# Editing a minibinder against a bacterial protein-glutamate methylesterase

An isoleucine sits near the start of a helix in this bacterial protein-glutamate methylesterase, offering a greasy foothold between a polar loop and a patch of leucines. That surface is the target of a 65-residue minibinder.

Target sequence: MSIKPEVVVMGASAGAIEAITEILSGLRERTGAPIVIVVHMPSAKDTHLATLLQNRCSRPIIEVEDKQPLERGHVYLAPPDYHVLVEDDTSLALSSEEPVNYSRPSIDVLFESAADVFSQLILGIILTGANQDGAKGLREILDVGGKALIQEPTEAHCRAMPDAAIATCPDARVMSLREISQYLNERI

Starting binder: SYYFSEDFSDDQIIVILNVDMMIDEGVVGNDEELIKAAERLMAKYDFTDEQKEEIIETLQEILNQ

Predicted structure:
């Protein structure tokens, strides 16, 4: 019996919009594990990213609110200036605690809270970005028996984030965006 | 906000946002790098010359803040 993740958590920064669009546009119109995404955004800007991306994705894309129900077949985007936490296996919460790695939302915060709740039933994904946020959280996902994917650094607009993730998680799988999209379609 | 002006299409906003994130994180720090990044992204879309000019001008304003 194949074990499928109950949640997918994803993080990126510089180059994220193109990377996320590629992955989301390749998803089939099917129910699957919820996907929760942190993107480092320019501070204090209301971008309405969920609205912009919805035309490229067959699944509902929701900007997270505090106490957000965590439901299969949905994509969740962290709002600006708040951390997103997996509160329990059915809900997300927002926190205004201090920035982590000079960022709020932080990829590590999302990944660590998800690992605490879902243990081995989690898939973590690190994409393009300009800093090391997410590498520690991805390590924690692997340590609890979850799965980890890292975007191929030579494909990434900014390879610092994938490189840091590989250095911390040499046992993670490295994949192109197309391979990540195919993996999601097969395994969530 | 630059991103939600009724003068920009959603595709223009996506390109502007993507390069703005690169500026914010220091990956794009000068006009030459800005134009290179924007042109690479714009090639994925069917923009008019006017739409491309609008993207570049907006990003140049962002870079110089």
């Amino acid at each position: 019996m194949s074990i499928k993740p109950e949640v997918v958590v994803m993080g990126a920064s510089a180059g994220a919009i193109e990377a996320i669009t590629e992955i989301l546009s390749g998803l089939r119109e099917r129910t699957g594990a919820p996907i929760v995404i942190v993107v480092h955004m320019p501070s204090a800007k209301d971008t309405h990213l969920a609205t912009l991306l919805q035309n490229r994705c067959s699944r509902p894309i929701i900007e997270v609110e505090d106490k957000q129900p965590l439901e299969r077949g949905h994509v969740y985007l962290a709002p600006p200036d708040y951390h997103v936490l997996v509160e329990d296996d059915t809900s997300l919460a927002l926190s205004s605690e201090e920035p982590v790695n000079y960022s709020r939302p932080s990829i590590d915060v999302l990944f660590e809270s998800a690992a605490d709740v879902f243990s081995q039933l989690i898939l973590g994904i690190i994409l393009t970005g300009a800093n090391q946020d997410g590498a520690k959280g991805l390590r924690e996902i692997l340590d609890v028996g979850g799965k980890a994917l890292i975007q191929e650094p030579t494909e990434a607009h900014c390879r610092a984030m994938p490189d840091a993730a590989i250095a911390t998680c040499p046992d993670a799988r490295v994949m192109s965006l197309r391979e990540i999209s195919q993996y999601l379609n097969e395994r969530i | 906000s630059y991103y939600f002006s009724e003068d920009f299409s959603d595709d223009q906003i996506i390109v502007i946002l993507n390069v703005d994130m690169m500026i914010d994180e220091g990956v794009v720090g000068n006009d030459e790098e800005l134009i290179k990044a924007a042109e690479r992204l714009m090639a994925k879309y069917d923009f008019t010359d006017e739409q491309k000019e609008e993207i570049i001008e907006t990003l140049q304003e962002i870079l110089n803040q």

Every structure and binding outcome here is a computed prediction, with nothing measured at the bench.

The binder's first helix lies across target I17, reaching target L52 at one end and target S13 and A14 at the other. Its second helix meets target E18 and H157. Each mutant is built from, and compared with, the best design so far, called the working design.

## F4S

Problem: Does F4S damage binding to the target?

Solution: It doesn't; predicted binding is stable. Binder F4, in the opening loop, rests against target D46, T47 and H48, while serine finds no lasting partner. The ring appears dispensable, and the working design stays as it is.

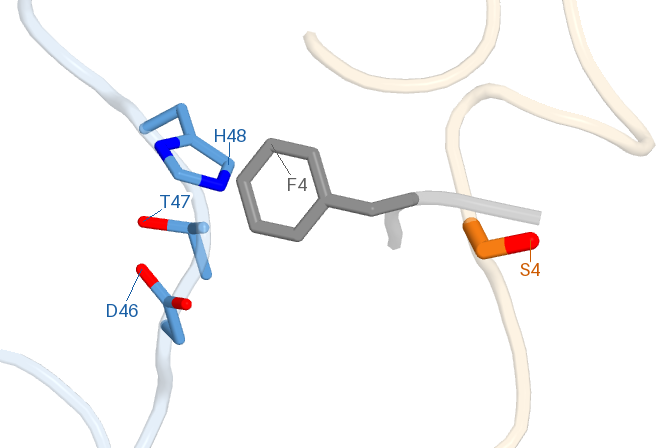
F4S beside target D46, T47 and H48, with the old side chain gray, the new one orange and the target's residues blue. Each close-up shows one of several predicted models, with close polar atoms joined by dashes; some don't hold up in repeat predictions, and the text doesn't count them.

## F4I/I14P

Problem: In which direction does F4I/I14P shift affinity?

Solution: Sharply downward, by prediction. Binder F4 had touched the target's D46–H48 stretch, and binder I14 had met target I17, but the mutant cannot be placed reliably. Proline may disrupt the first helix, though the pair doesn't isolate that effect. Both edits are dropped.

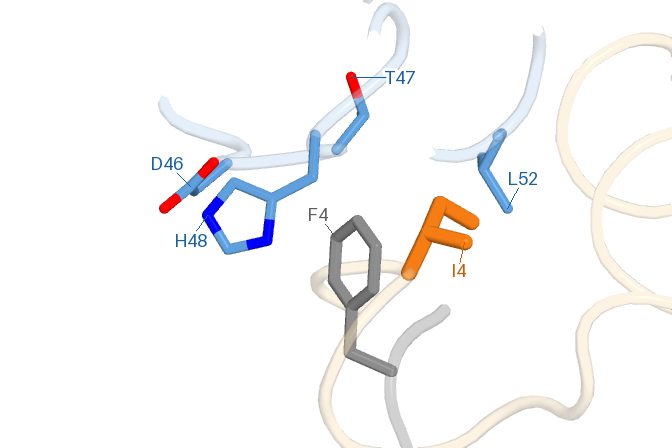
F4I near target D46, T47, H48 and L52, with the mutant laid onto the earlier design's pose.

## D20E

Problem: Where does D20E land relative to the working design?

Solution: On par in predicted binding. On the binder's first helix, D20 forms a salt bridge with target K45; the longer glutamate leans on target P42 instead. The trade looks even, so D20 stays.

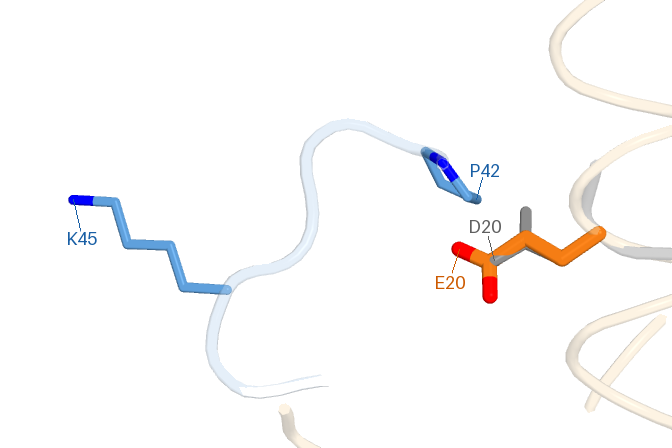
D20E with target P42 and K45.

## M21Y/E25S

Problem: What does M21Y/E25S do to affinity?

Solution: Predicted affinity falls steeply. Binder M21 had nestled among target S13, I17, V39, M41 and P42, while binder E25 hydrogen-bonded to target S13, N131 and the A14 backbone. No dependable binding position emerges for the mutant. Tyrosine may be too bulky, serine too short, or both, and neither is kept.

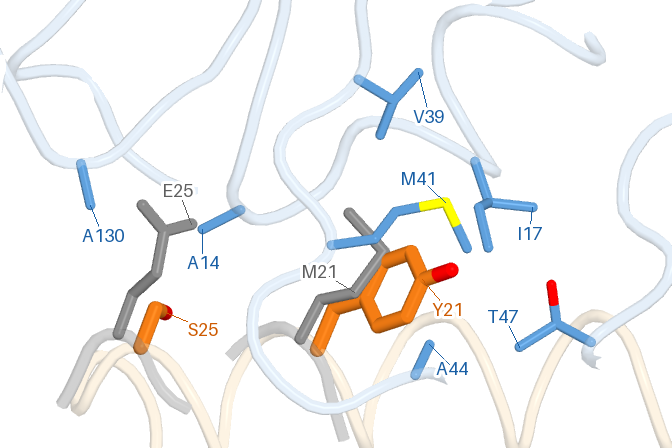
M21Y/E25S among target A14, I17, V39, M41 and A130.

## M22H

Problem: Plainly put, does M22H help or harm binding?

Solution: It harms predicted binding. Binder M22, on the first helix, lies against target H157. Histidine meets target A14 instead, and binder N18 loses its hydrogen bond to the target I17 backbone. A flexible, nonpolar chain may fit better than a polar ring here. M22 stays.

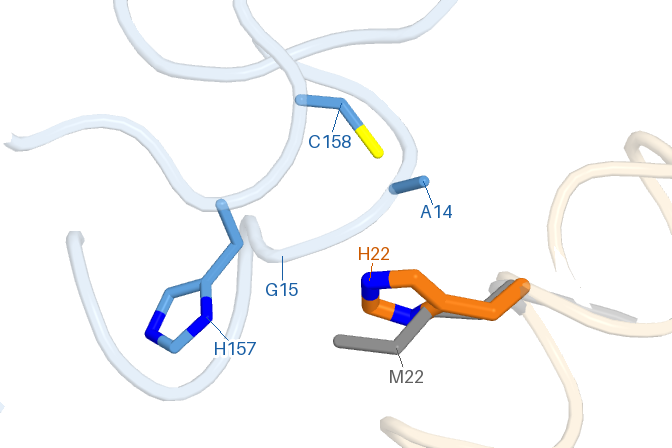
M22H near target A14, G15, H157 and C158.

## I14L/M21I

Problem: Would I14L/M21I be worth keeping for binding?

Solution: Yes, predicted binding improves. At binder position 14, leucine keeps the contact with target I17 and also reaches target L52 and R56. At binder position 21, isoleucine retains only target I17 from methionine's broad footprint.

Elsewhere, binder M22 picks up target A14, binder E25 hydrogen-bonds to target H40, and binder R40 forms a salt bridge with target E18, although binder N18 loses its backbone bond. The new shapes may let the helices settle more snugly, but neither edit can claim sole credit. Both enter the working design.

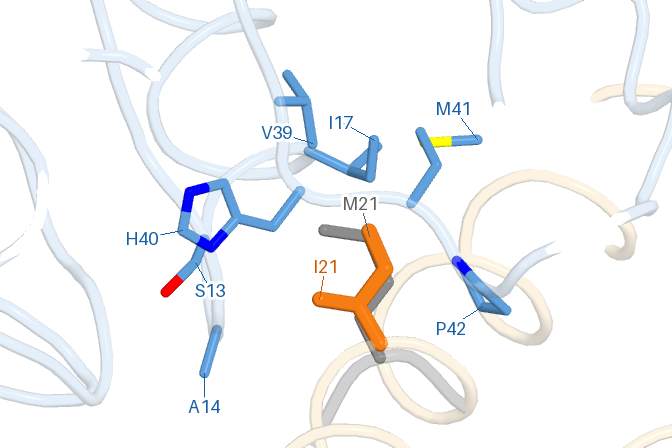
M21I among target S13, I17, V39, M41 and P42.

## Y3N/D11W

Problem: Does Y3N/D11W damage binding?

Solution: It does; modelled binding suffers. In the binder's loop, asparagine gives up Y3's contact with target T47. On its first helix, tryptophan rests against target R56 but cannot replace D11's salt bridge to it. Binder F4 and L17 also lose target H48 and M41, respectively. The missing charge pair is one plausible cause among several, and both edits are discarded.

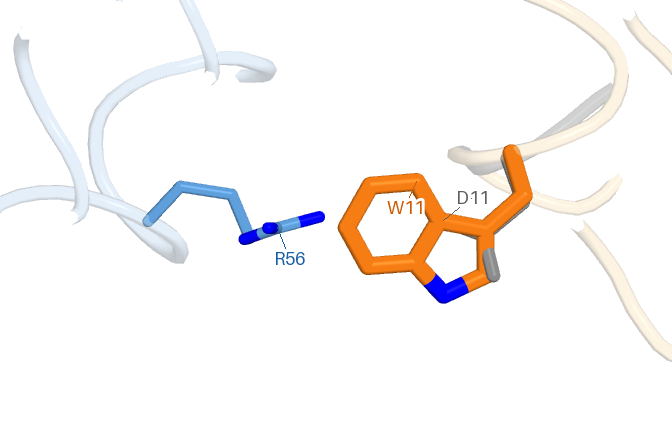
D11W beside target R56.

## L17I/D20E

Problem: Which way does L17I/D20E move affinity?

Solution: Neither way; affinity is expected to hold. Isoleucine at binder position 17 meets target I17, M41 and T47, just as leucine does. Binder E20 keeps the salt bridge to target K45 and adds target P42. The chemistry changes little, and the working design carries on without either edit.

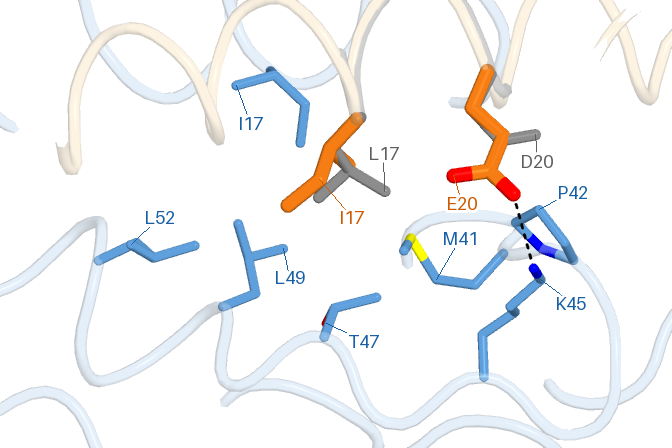
L17I/D20E with target I17, M41, P42, K45 and T47.

## K44H

Problem: Where does K44H stand against the working design?

Solution: About level, as modelled. Binder K44, on the second helix, forms a salt bridge with target E18, which the shorter, mostly neutral histidine only grazes. Binder R40 also pairs with that glutamate, perhaps cushioning the loss. K44 stays.

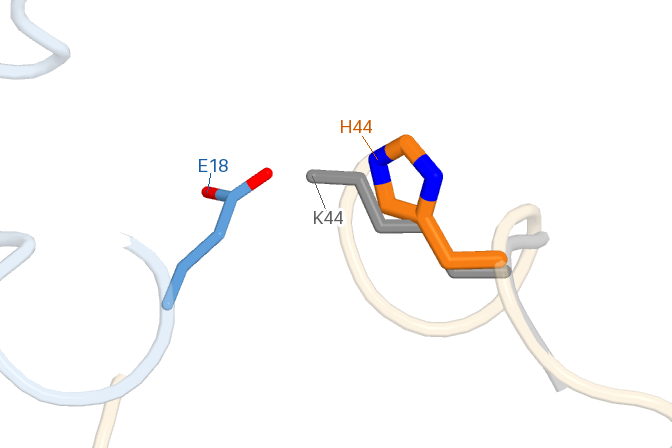
K44H beside target E18.

## E25N/R40E

Problem: How does E25N/R40E affect affinity?

Solution: Computed affinity decreases. Binder N25 keeps the hydrogen bonds to target S13 and the A14 backbone but loses the one to target H40. Reversing the charge at binder position 40 removes its salt bridge to target E18 and hydrogen bond to target H157, and binder L41 slips off target E18. The second helix's lost grip is a likely cause, though not an isolated one. Neither edit is kept.

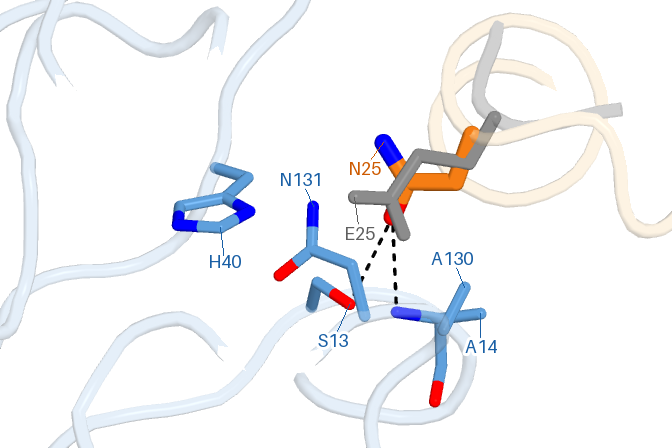
E25N among target S13, A14, H40, A130 and N131.

## M22Y/E25H

Problem: Does M22Y/E25H help or harm?

Solution: It harms modelled binding. Tyrosine at binder position 22 keeps target A14 but trades target H157 for G15. Binder H25 bonds to the target H40 backbone in place of glutamate's hydrogen-bond network, and binder V27 gains target C158. As with M22H, a ring at binder position 22 loses target H157, which may contribute. The pair is set aside.

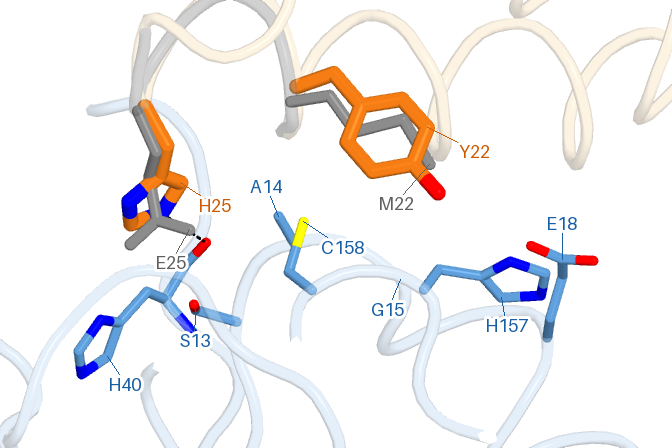
M22Y/E25H near target S13, A14, G15, H40 and H157.

## F4L

Problem: If F4L were adopted, would it be worth keeping?

Solution: Not especially; predicted binding barely changes. Binder F4 rests on target H48 in the working design, whereas leucine just brushes target T47. Like the serine mutant, this suggests the loop position contributes little. F4 stays.

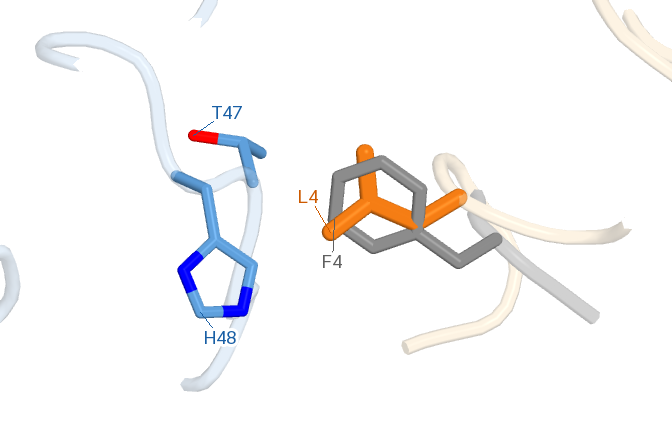
F4L with target T47 and H48.

## D24E

Problem: Is D24E damaging to binding?

Solution: It isn't; computed binding holds steady. Either acid, late in the binder's first helix, touches target P42. Binder L17 and D20 now reach that proline too, but the extra contacts bring no evident benefit, so D24 remains.

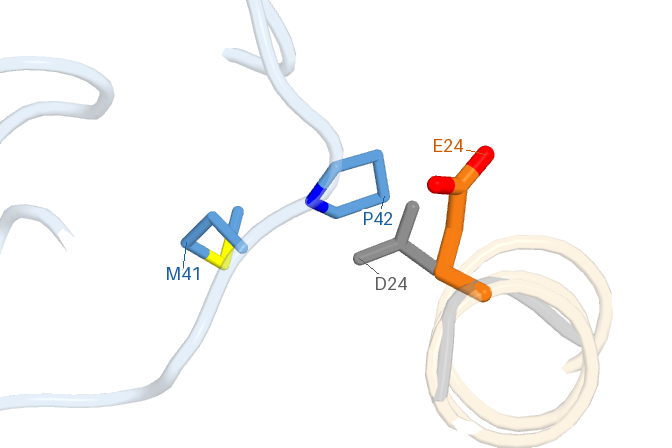
D24E beside target M41 and P42.

## D10P

Problem: In which direction does D10P push affinity?

Solution: Neither; predicted affinity is about the same. Binder D10 lies against target L52, which proline only skims, and binder F4 loses target H48. Proline is often tolerated near a helix's start, where its missing backbone NH matters less, and that may apply here. The edit is not carried forward.

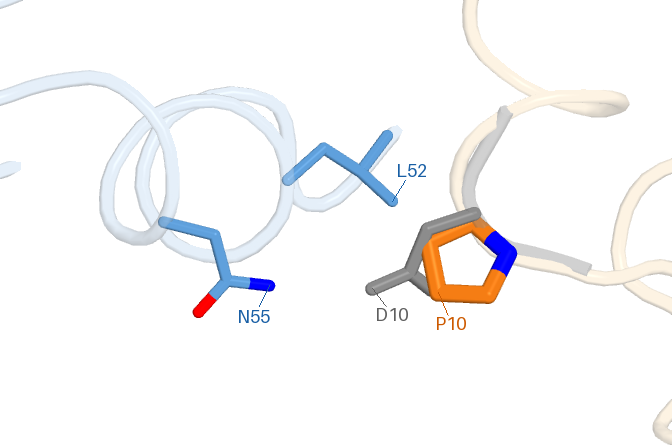
D10P near target L52 and N55.

## L14I/K44R

Problem: Where does L14I/K44R land relative to the working design?

Solution: Below it in predicted binding. Back at binder position 14, isoleucine touches target R56 but loses target I17 and L52. Binder R44 preserves the salt bridge to target E18. Binder N18 regains its bond to the target I17 backbone and binder E25 settles against target S13, apparently without compensating. The lost nonpolar packing points toward L14I, although it isn't tested alone. Both edits are dropped.

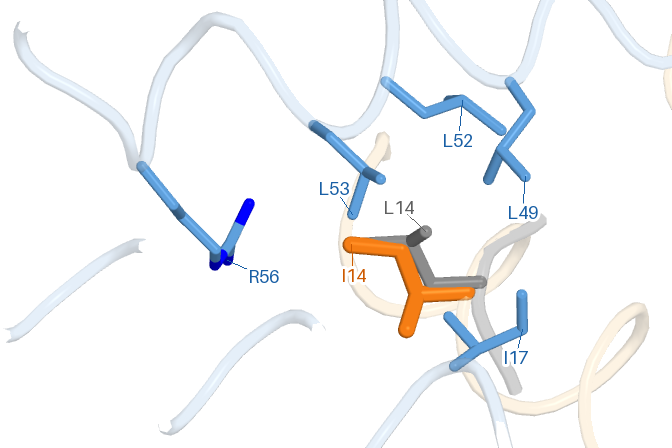
L14I among target I17, L49, L52, L53 and R56.

## D10E/D20P

Problem: What is the effect of D10E/D20P on affinity?

Solution: Modelled affinity decreases. Binder E10 keeps target L52 and adds a hydrogen bond to target N55, while binder P20 forfeits the salt bridge to target K45 and hardly reaches target P42. Binder N18 gains backbone bonds to target I17 and E18, but binder L17 loses target M41. Since D20E shed the same salt bridge without predicted cost, a proline distorting the helix is the likelier explanation. Neither edit stays.

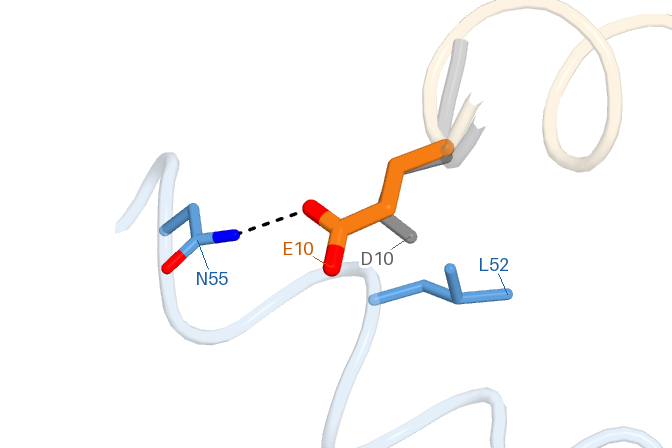
D10E with target L52 and N55.

## N18E

Problem: In plain terms, does N18E help or harm binding?

Solution: It helps predicted binding. Binder N18, on the first helix, simply rests against target I17. Glutamate also meets target G15 and hydrogen-bonds to the backbone of target A16, I17 and E18. Meanwhile binder D20 gains target P42, and binder M22 loses target A14.

Target A16 to E18 begin a helix, where free backbone NH groups welcome a negative charge. This capping probably outweighs repulsion from the nearby side chain of target E18. N18E joins the working design.

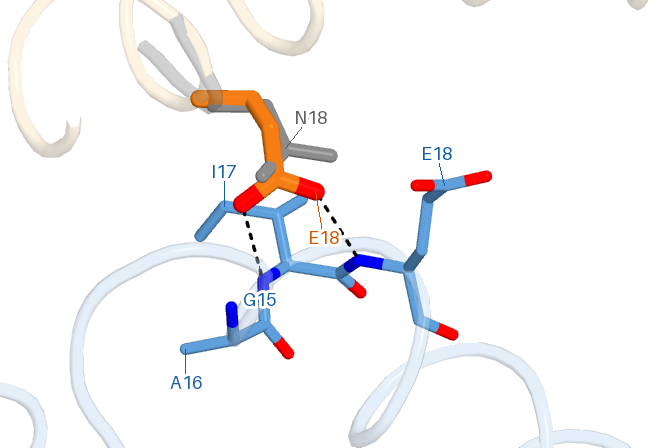
N18E beside target G15, A16, I17 and E18.

## E25Q

Problem: Would E25Q earn its place in the binder?

Solution: Not especially; predicted binding hardly moves. Binder E25 hydrogen-bonds to target S13, H40 and the A14 backbone. Glutamine lies against target S13 and H40 and bonds to target N131 instead, while binder L14 loses target I17. The negative charge seems unnecessary here, but E25 stays.

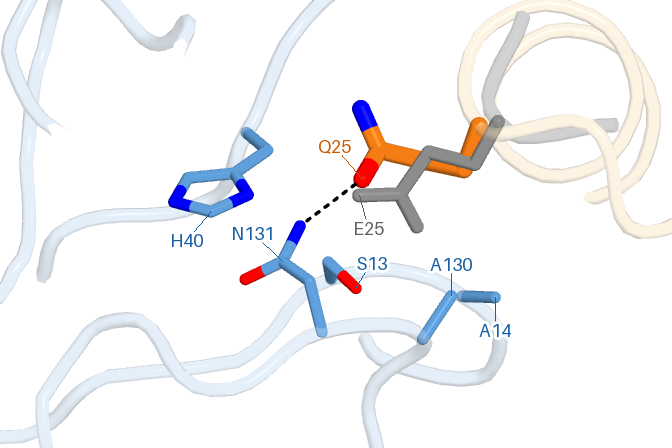
E25Q among target S13, A14, H40, A130 and N131.

## The final design

The best design carries I14L/N18E/M21I. It is predicted to bind far better than the start, and its interface is modelled with confidence.

Final binder: SYYFSEDFSDDQILVILEVDIMIDEGVVGNDEELIKAAERLMAKYDFTDEQKEEIIETLQEILNQ

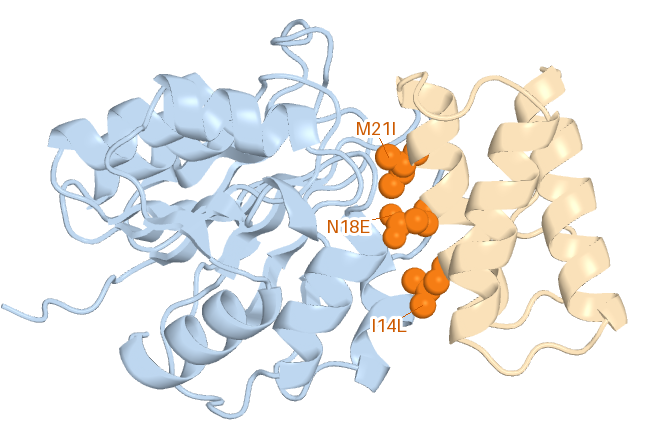
The final complex, with the target pale blue, the binder pale orange and the side chains that differ from the start as orange spheres.

## What this target wants from a binder

The predictions favor aliphatic side chains around target I17: leucine at binder position 14, which also reaches target L52, leucine or isoleucine at 17, and isoleucine at 21. The gain from positions 14 and 21 comes as a pair. The clearest single lesson is glutamate at binder position 18, capping the target helix through the backbone of A16 to E18.

Around that core, the predictions favor keeping binder M22 against target H157. Binder R40 and D11 supply salt bridges to target E18 and R56, respectively, though the evidence for each comes from paired edits. Binder position 25 accepts a long polar side chain, glutamate or glutamine, near target S13 and H40. Binder positions 4, 10, 20, 24 and 44 tolerate the single edits tried, with no predicted gain.

The predictions argue against histidine at binder position 22. More tentatively, since each comes with a second edit, they also disfavor proline inside the binder's first helix at 14 or 20, tyrosine at 21 or 22, tryptophan at 11 and a negative charge at 40.